# A helical minibinder on the surface of ArsD

The surface that the binder covers on ArsD, the bacterial arsenical resistance operon trans-acting repressor, is part helix and part loop. The target's helices supply nonpolar proline, valine and leucine side chains beside a lysine, a glutamine and a glutamate. Its loops add another proline, a leucine and several polar groups.

Target sequence: MTELTVFDPPQCCSTGVCGPSVDPKLSKLAADLDWVKKQGVSVIRYNLSQQPGAFVENATVKDILQRRGEDALPVFLVDGEVMSQGSYPDRQALAAWVGIKAESADTESAGGCGGNDQSPGSGCC

The binder has 64 residues and meets this surface mainly with its first and third helices.

Starting binder: SNSNDNDEALEIIKKILIKRFPKLSEKKREIAKKEFEELKKKYKDINEIVREFFDKLKKLAEED

Computed backbone of the complex, before any changes:
């Protein structure tokens, strides 16, 4: 089983307004990570203000944090290998890292339109 | 494997967390830094040190 581990920056601010509900990029990441998890991938997230021990216990993450400070975060690892640091991936990047297809939409089109059991709003060509 | 390596990581974490409270006065920043050193003596677990420190920062930021 593939494991994706995410080391997030602190999200709480002094006014208490934090997290993906304020930033569309963080909201999209949360949805993409949920999608990855639903594909059978183990997804683990650590936050610097809540689980700093995880950042220090991982020698690779600790070294990156010591060298780059907050610019290093977020860090994404797959099976212990760093895939990204300091930026937020899109769904296509996540899928590529864990070896799944980013576009899992209906692909029954090899023989033309499928049966009439398609949902409303998806026209048959 | 020496404790200085973890202490360097803790110093970086301390700096990152203080930056998340940009409106703290210099006096309150000094209070927080002193508290951080006391927390390091009180707790062995990095999670406890940093979580208590973050709570202290939040309380200081809530004071007028």
């Amino acid at each position: 089983m593939t494991e994706l581990t995410v080391f997030d920056p602190p999200q709480c601010c002094s006014t208490g307004v934090c997290g993906p509900s304020v930033d569309p990029k963080l909201s999209k990441l949360a949805a993409d990570l949920d999608w990855v998890k639903k594909q059978g991938v183990s997804v683990i997230r650590y936050n610097l203000s809540q689980q700093p021990g995880a950042f220090v216990e991982n020698a690779t993450v600790k070294d990156i944090l010591q060298r780059r400070g907050e610019d290093a975060l977020p860090v994404f690892l797959v099976d212990g290998e760093v895939m990204s640091q300091g930026s937020y991936p899109d769904r296509q990047a996540l899928a590529a890292w864990v070896g799944i297809k980013a576009e899992s939409a209906d692909t029954e089109s090899a023989g033309g339109c499928g049966g009439n059991d398609q949902s409303p709003g998806s026209g048959c060509c | 494997s020496n404790s200085n390596d973890n202490d360097e990581a803790l110093e970086i974490i301390k700096k990152i967390l203080i930056k998340r409270f940009p409106k703290l006065s210099e006096k309150k920043r000094e209070i927080a830094k002193k508290e951080f050193e006391e927390l390091k003596k009180k707790y062995k677990d990095i999670n406890e040190i940093v979580r208590e420190f973050f709570d202290k920062l939040k309380k200081l930021a809530e004071e007028d």

Helix 1 runs from the target's V56, K62, L65 and Q66 past L48 to P10 and E70. Helix 3 lies along the target's S49, Q50 and P52. All structures and outcomes here are computational predictions, not experimental measurements. Each mutant is made from, and compared with, the best design so far, called the baseline.

## A9R, I13S and F54L

This mutant ranks far below the starting design. In the baseline, the binder's A9 rests against the target's K62, I13 against L48, and F54 against C12 and S49. The mutant cannot be placed reliably on the target. A positive charge near K62 and the loss of nonpolar bulk are plausible causes, but their effects cannot be separated.

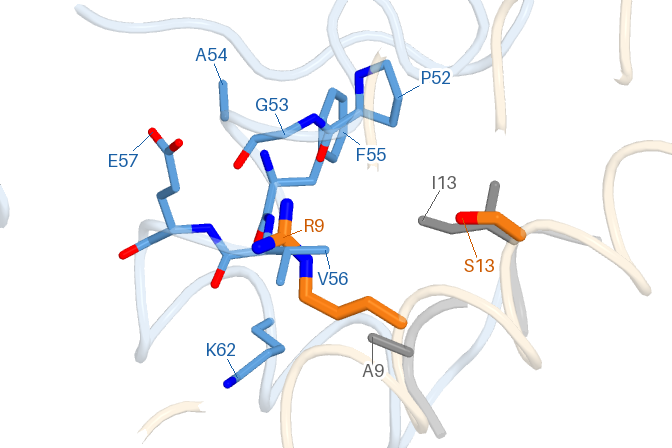
A9R and I13S are laid onto the earlier pose near the target's V56 and K62, with old side chains gray, new ones orange and target residues blue. In every panel, a dashed line is a polar contact in that particular model; the text counts only contacts that most of the models share.

## R20I, F21T and V50D

The calculation strongly disfavors these mutations and finds no dependable binding arrangement. In the baseline, the binder's R20 hydrogen-bonds to the backbone of the target's P10, which an isoleucine side chain cannot do, and loop residue F21 touches S14. V50D puts a charge where valine meets the target's nonpolar P52, probably a further cost.

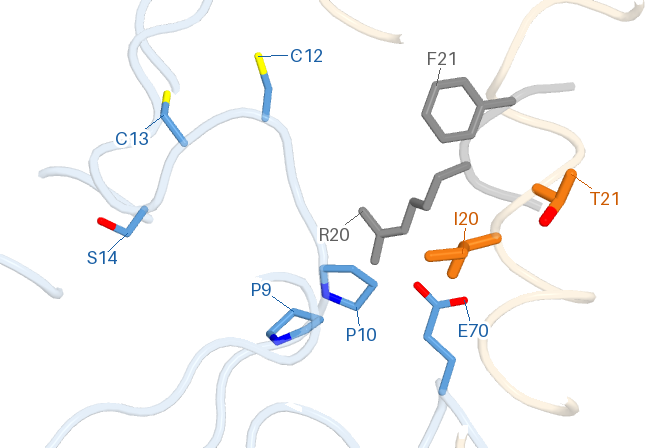
R20I and F21T are shown near the target's P10, S14 and E70.

## K19R, R29K and F54W

This combination ranks higher and becomes the baseline. On helix 1, K19 only grazes the target's E70, whereas R19 forms a salt bridge with it. On helix 3, the larger ring of W54 keeps the contact with the target's S49 and exchanges C12 for P10 and Q11. Position 29, on helix 2, has no lasting target contact in either form. The salt bridge and the broader ring are both plausible sources of the gain.

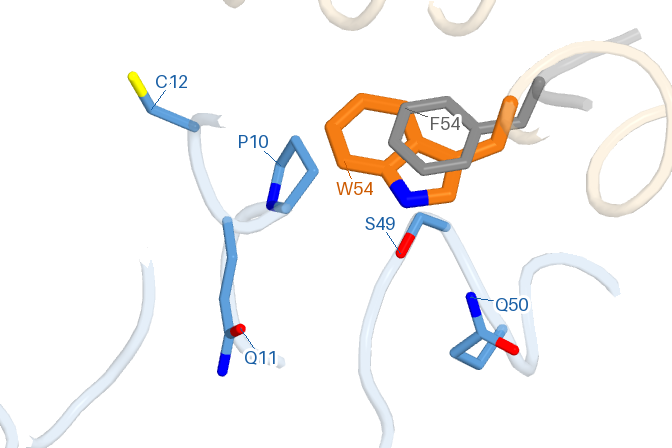
F54W is shown with the target's P10, Q11, C12 and S49.

## D5T, L17I and R51Y

The mutant scores far below the new baseline. The binder's T5 keeps a backbone hydrogen bond to the target's Q66 and adds a hydrogen bond to K62, while Y51 preserves the contacts with Q50 and reaches P52. However, I17 loses leucine's packing against the target's P10 and S49, and binder residues 16, 50 and 54 also shed contacts. Isoleucine branches closer to the backbone and may fit poorly here, though it is not tested alone.

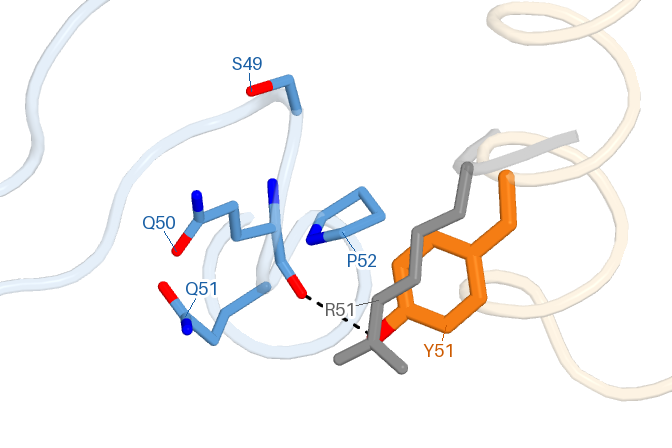
R51Y is shown beside the target's Q50 and P52.

## I13L, F21L and I46V

These conservative mutations are predicted to be very harmful together. The binder's L13 keeps the target's L48 and adds V56, and L21 meets V17 and C18 instead of S14. The shorter V46 scarcely reaches the target's P52 and V56, and the binder's I16, V50 and W54 each lose a partner. Shape seems to matter even when every side chain stays nonpolar.

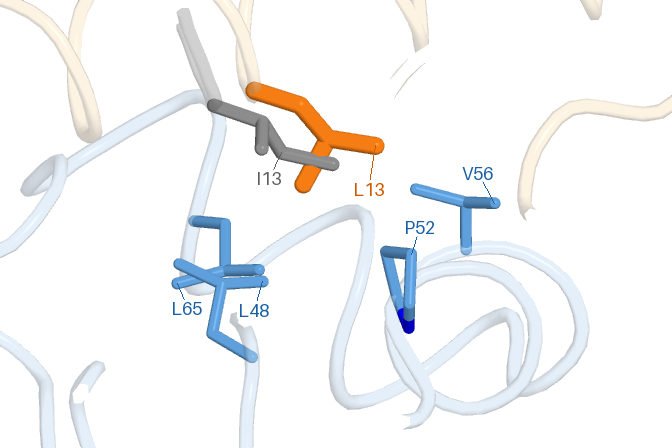
I13L is shown among the target's L48, P52, V56 and L65.

## E8T, P22N and W54N

This mutant ranks much lower, and its position on the target is uncertain. In the baseline, the binder's E8 only brushes the target's Q66, and loop residue P22 makes no steady contact. Suspicion therefore falls on the loss of W54, whose ring covers the target's P10, Q11 and S49.

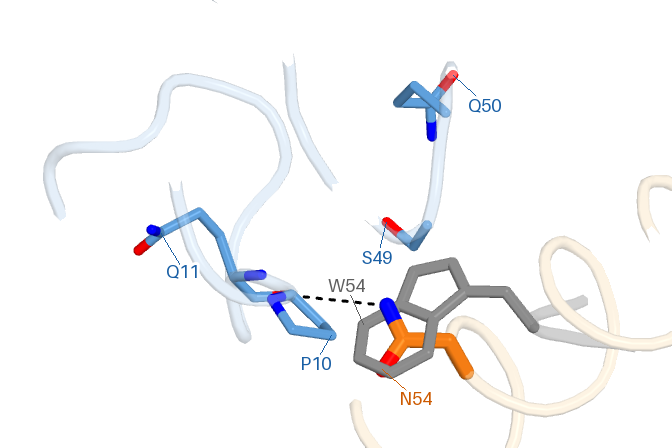
W54N is shown with the target's P10, Q11, S49 and Q50.

## R20Q

R20Q is predicted to be harmless, but brings no gain and is not kept. Glutamine still lies against the target's P10, and a hydrogen bond to E70 replaces arginine's bond to the P10 backbone. One polar contact may compensate for the other.

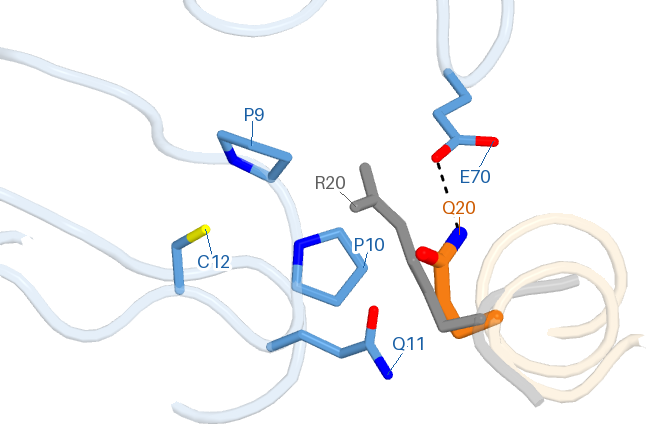
R20Q is shown near the target's P10 and E70.

## W54Q

Glutamine at binder position 54 scores below tryptophan. It touches the target's S49 and hydrogen-bonds to its backbone, but gives up P10 and Q11. The binder's I16, V50 and R51 lose packing too. The new hydrogen bond apparently cannot replace a broad aromatic face.

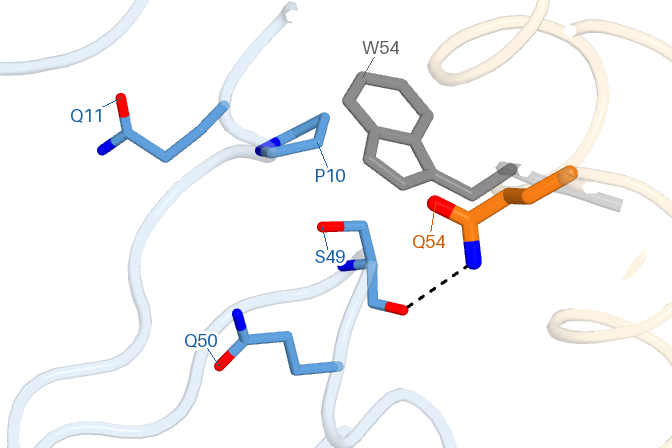
W54Q is shown beside the target's P10, Q11 and S49.

## W54N

On its own, W54N is strongly disfavored. The short amide holds none of tryptophan's contacts, and the binder's V50 and R51 lose their packing against the target's S49 and Q50. This mutation could by itself account for the earlier result with E8T and P22N.

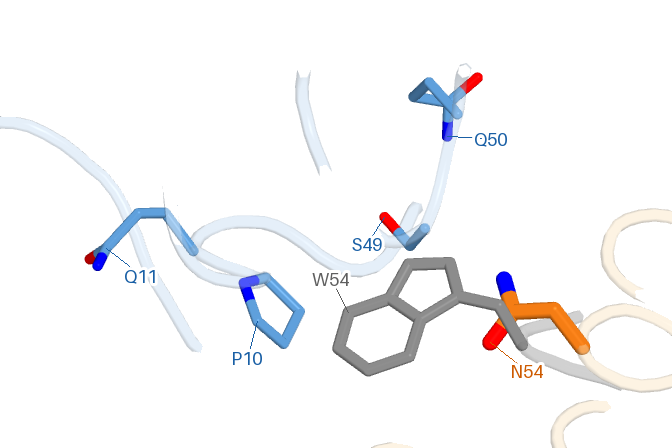
The single mutation W54N is shown near the target's P10, Q11 and S49.

## R51A

The alanine mutant ranks lower. From helix 3, R51 lies along the target's Q50 and hydrogen-bonds to its backbone, while alanine makes no lasting contact. The length and hydrogen-bond donors of arginine thus appear useful here.

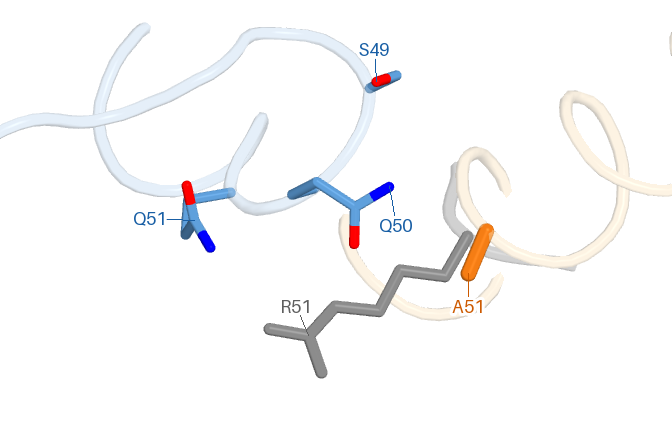
R51A is shown with the target's S49, Q50 and Q51.

## W54D

The calculation disfavors aspartate at position 54. It leaves the target's P10 and Q11 and hardly reaches S49, while the binder's I16 and R51 lose packing against G69 and Q50. All three smaller, polar replacements fall below tryptophan, suggesting a need for nonpolar bulk. The contacts do not clearly explain why asparagine fares worse than aspartate.

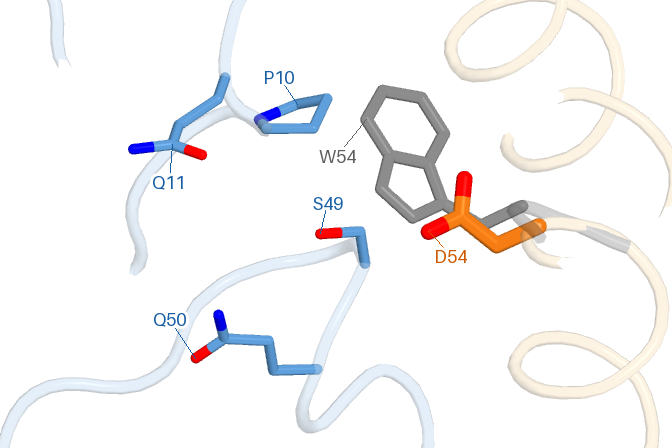
W54D is shown near the target's P10, Q11 and S49.

## I13V

Shortening this helix 1 side chain by one carbon is predicted to be harmful. Valine still touches the target's L48, but the salt bridge between the binder's R19 and the target's E70 disappears. Looser packing may shift the helix, although the local contacts do not show why.

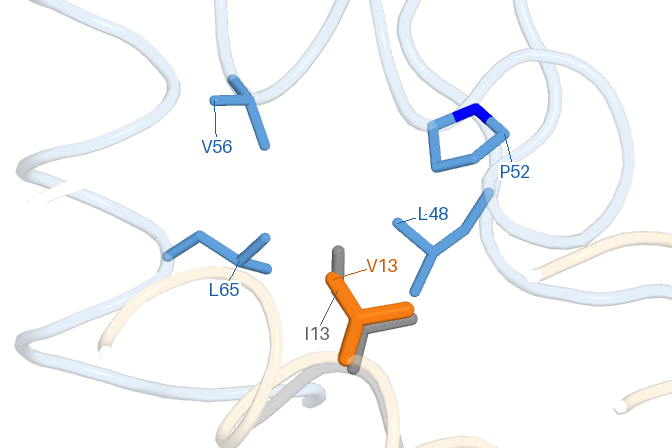
I13V is shown among the target's L48, V56 and L65.

## A9M

A9M scores above the baseline and is carried forward. Alanine on helix 1 touches only the target's K62, whereas methionine reaches V56, K62, L65 and Q66. Its flexible, nonpolar chain probably fills space that alanine leaves empty, outweighing the contact that the binder's I12 loses with L65.

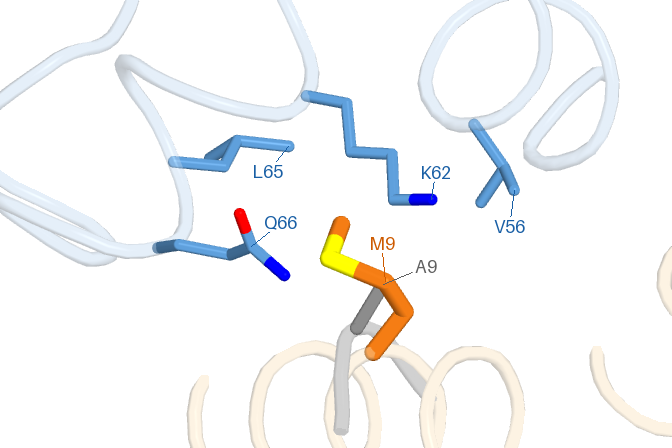
A9M is shown with the target's V56, K62, L65 and Q66.

## E8H, F21H and K58E

This mutant ranks below the baseline that now carries M9. The binder's F21 and K58 make no lasting contact with the target in that baseline, while H21 touches the target's T15 and E58 hydrogen-bonds to S14. H8 gives up only a marginal contact with Q66. These contacts do not explain the decline.

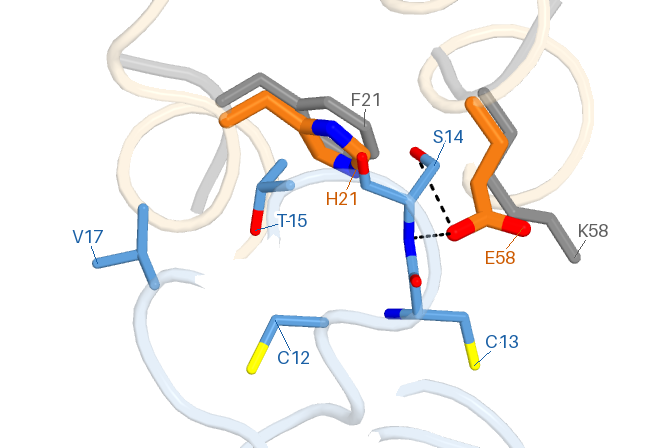
K58E and F21H are shown near the target's S14 and T15.

## E8K

Reversing this charge on helix 1 leaves the ranking about the same, and the baseline keeps E8. Glutamate and lysine both merely skim the target's Q66, so the position seems peripheral.

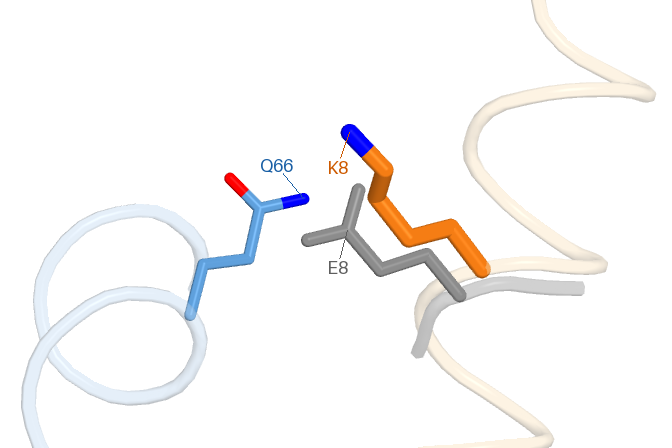
E8K is shown beside the target's Q66.

## I16L, R20E and V50L

Together these mutations score far below the baseline. The binder's L16 retains the target's L48 and E70 but loses P10 and G69, and L50 keeps P52 but loses S49. E20 still touches P10, yet forfeits the backbone hydrogen bond and the salt bridge that R20 makes with E70 in this baseline. The two glutamates may also repel. New packing by the binder's I12 and K15 accompanies losses at N47 and R51, and no single mutation can be blamed.

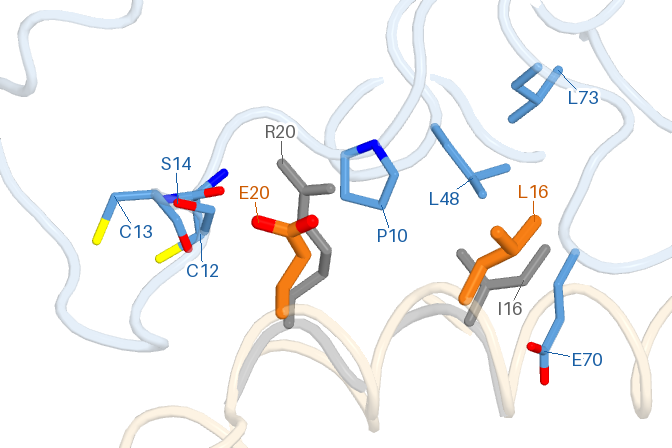
I16L and R20E are shown near the target's P10, L48 and E70.

## The final design

The best design carries A9M, K19R, R29K and F54W. It ranks far above the start, and its interface is predicted with confidence.

Final binder: SNSNDNDEMLEIIKKILIRRFPKLSEKKKEIAKKEFEELKKKYKDINEIVREFWDKLKKLAEED

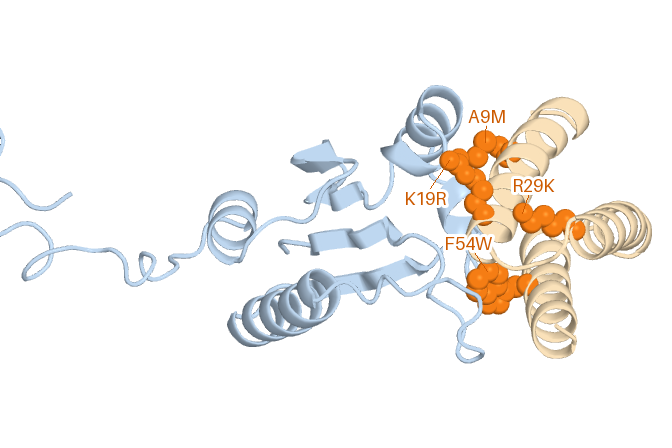
The final complex is shown with the target pale blue, the binder pale orange, and the side chains changed by A9M, K19R, R29K and F54W as orange spheres.

## What ArsD asks of a binder

The predictions favor a closely fitted nonpolar face on helix 1: methionine at 9 against the target's V56, K62, L65 and Q66, isoleucines at 13 and 16 over L48, and leucine at 17 against P10 and S49. Arginines at 19 and 20 pair with the target's E70, although glutamine is tolerated at 20. Binder position 8 accepts either charge.

On helix 3, they favor tryptophan at 54 against the target's P10 and S49, and a long hydrogen-bond donor at 51 beside Q50. The binder's I46, N47 and V50 cover the target's P52 and V56.

The clearest changes to avoid are smaller polar residues at binder position 54 and shorter side chains at 13 or 51. Acidic residues at 20 or 50, arginine at 9, and reshaped nonpolar side chains at 16, 17, 46 or 50 also occur in disfavored mutants, but only alongside other mutations, so those warnings are less certain.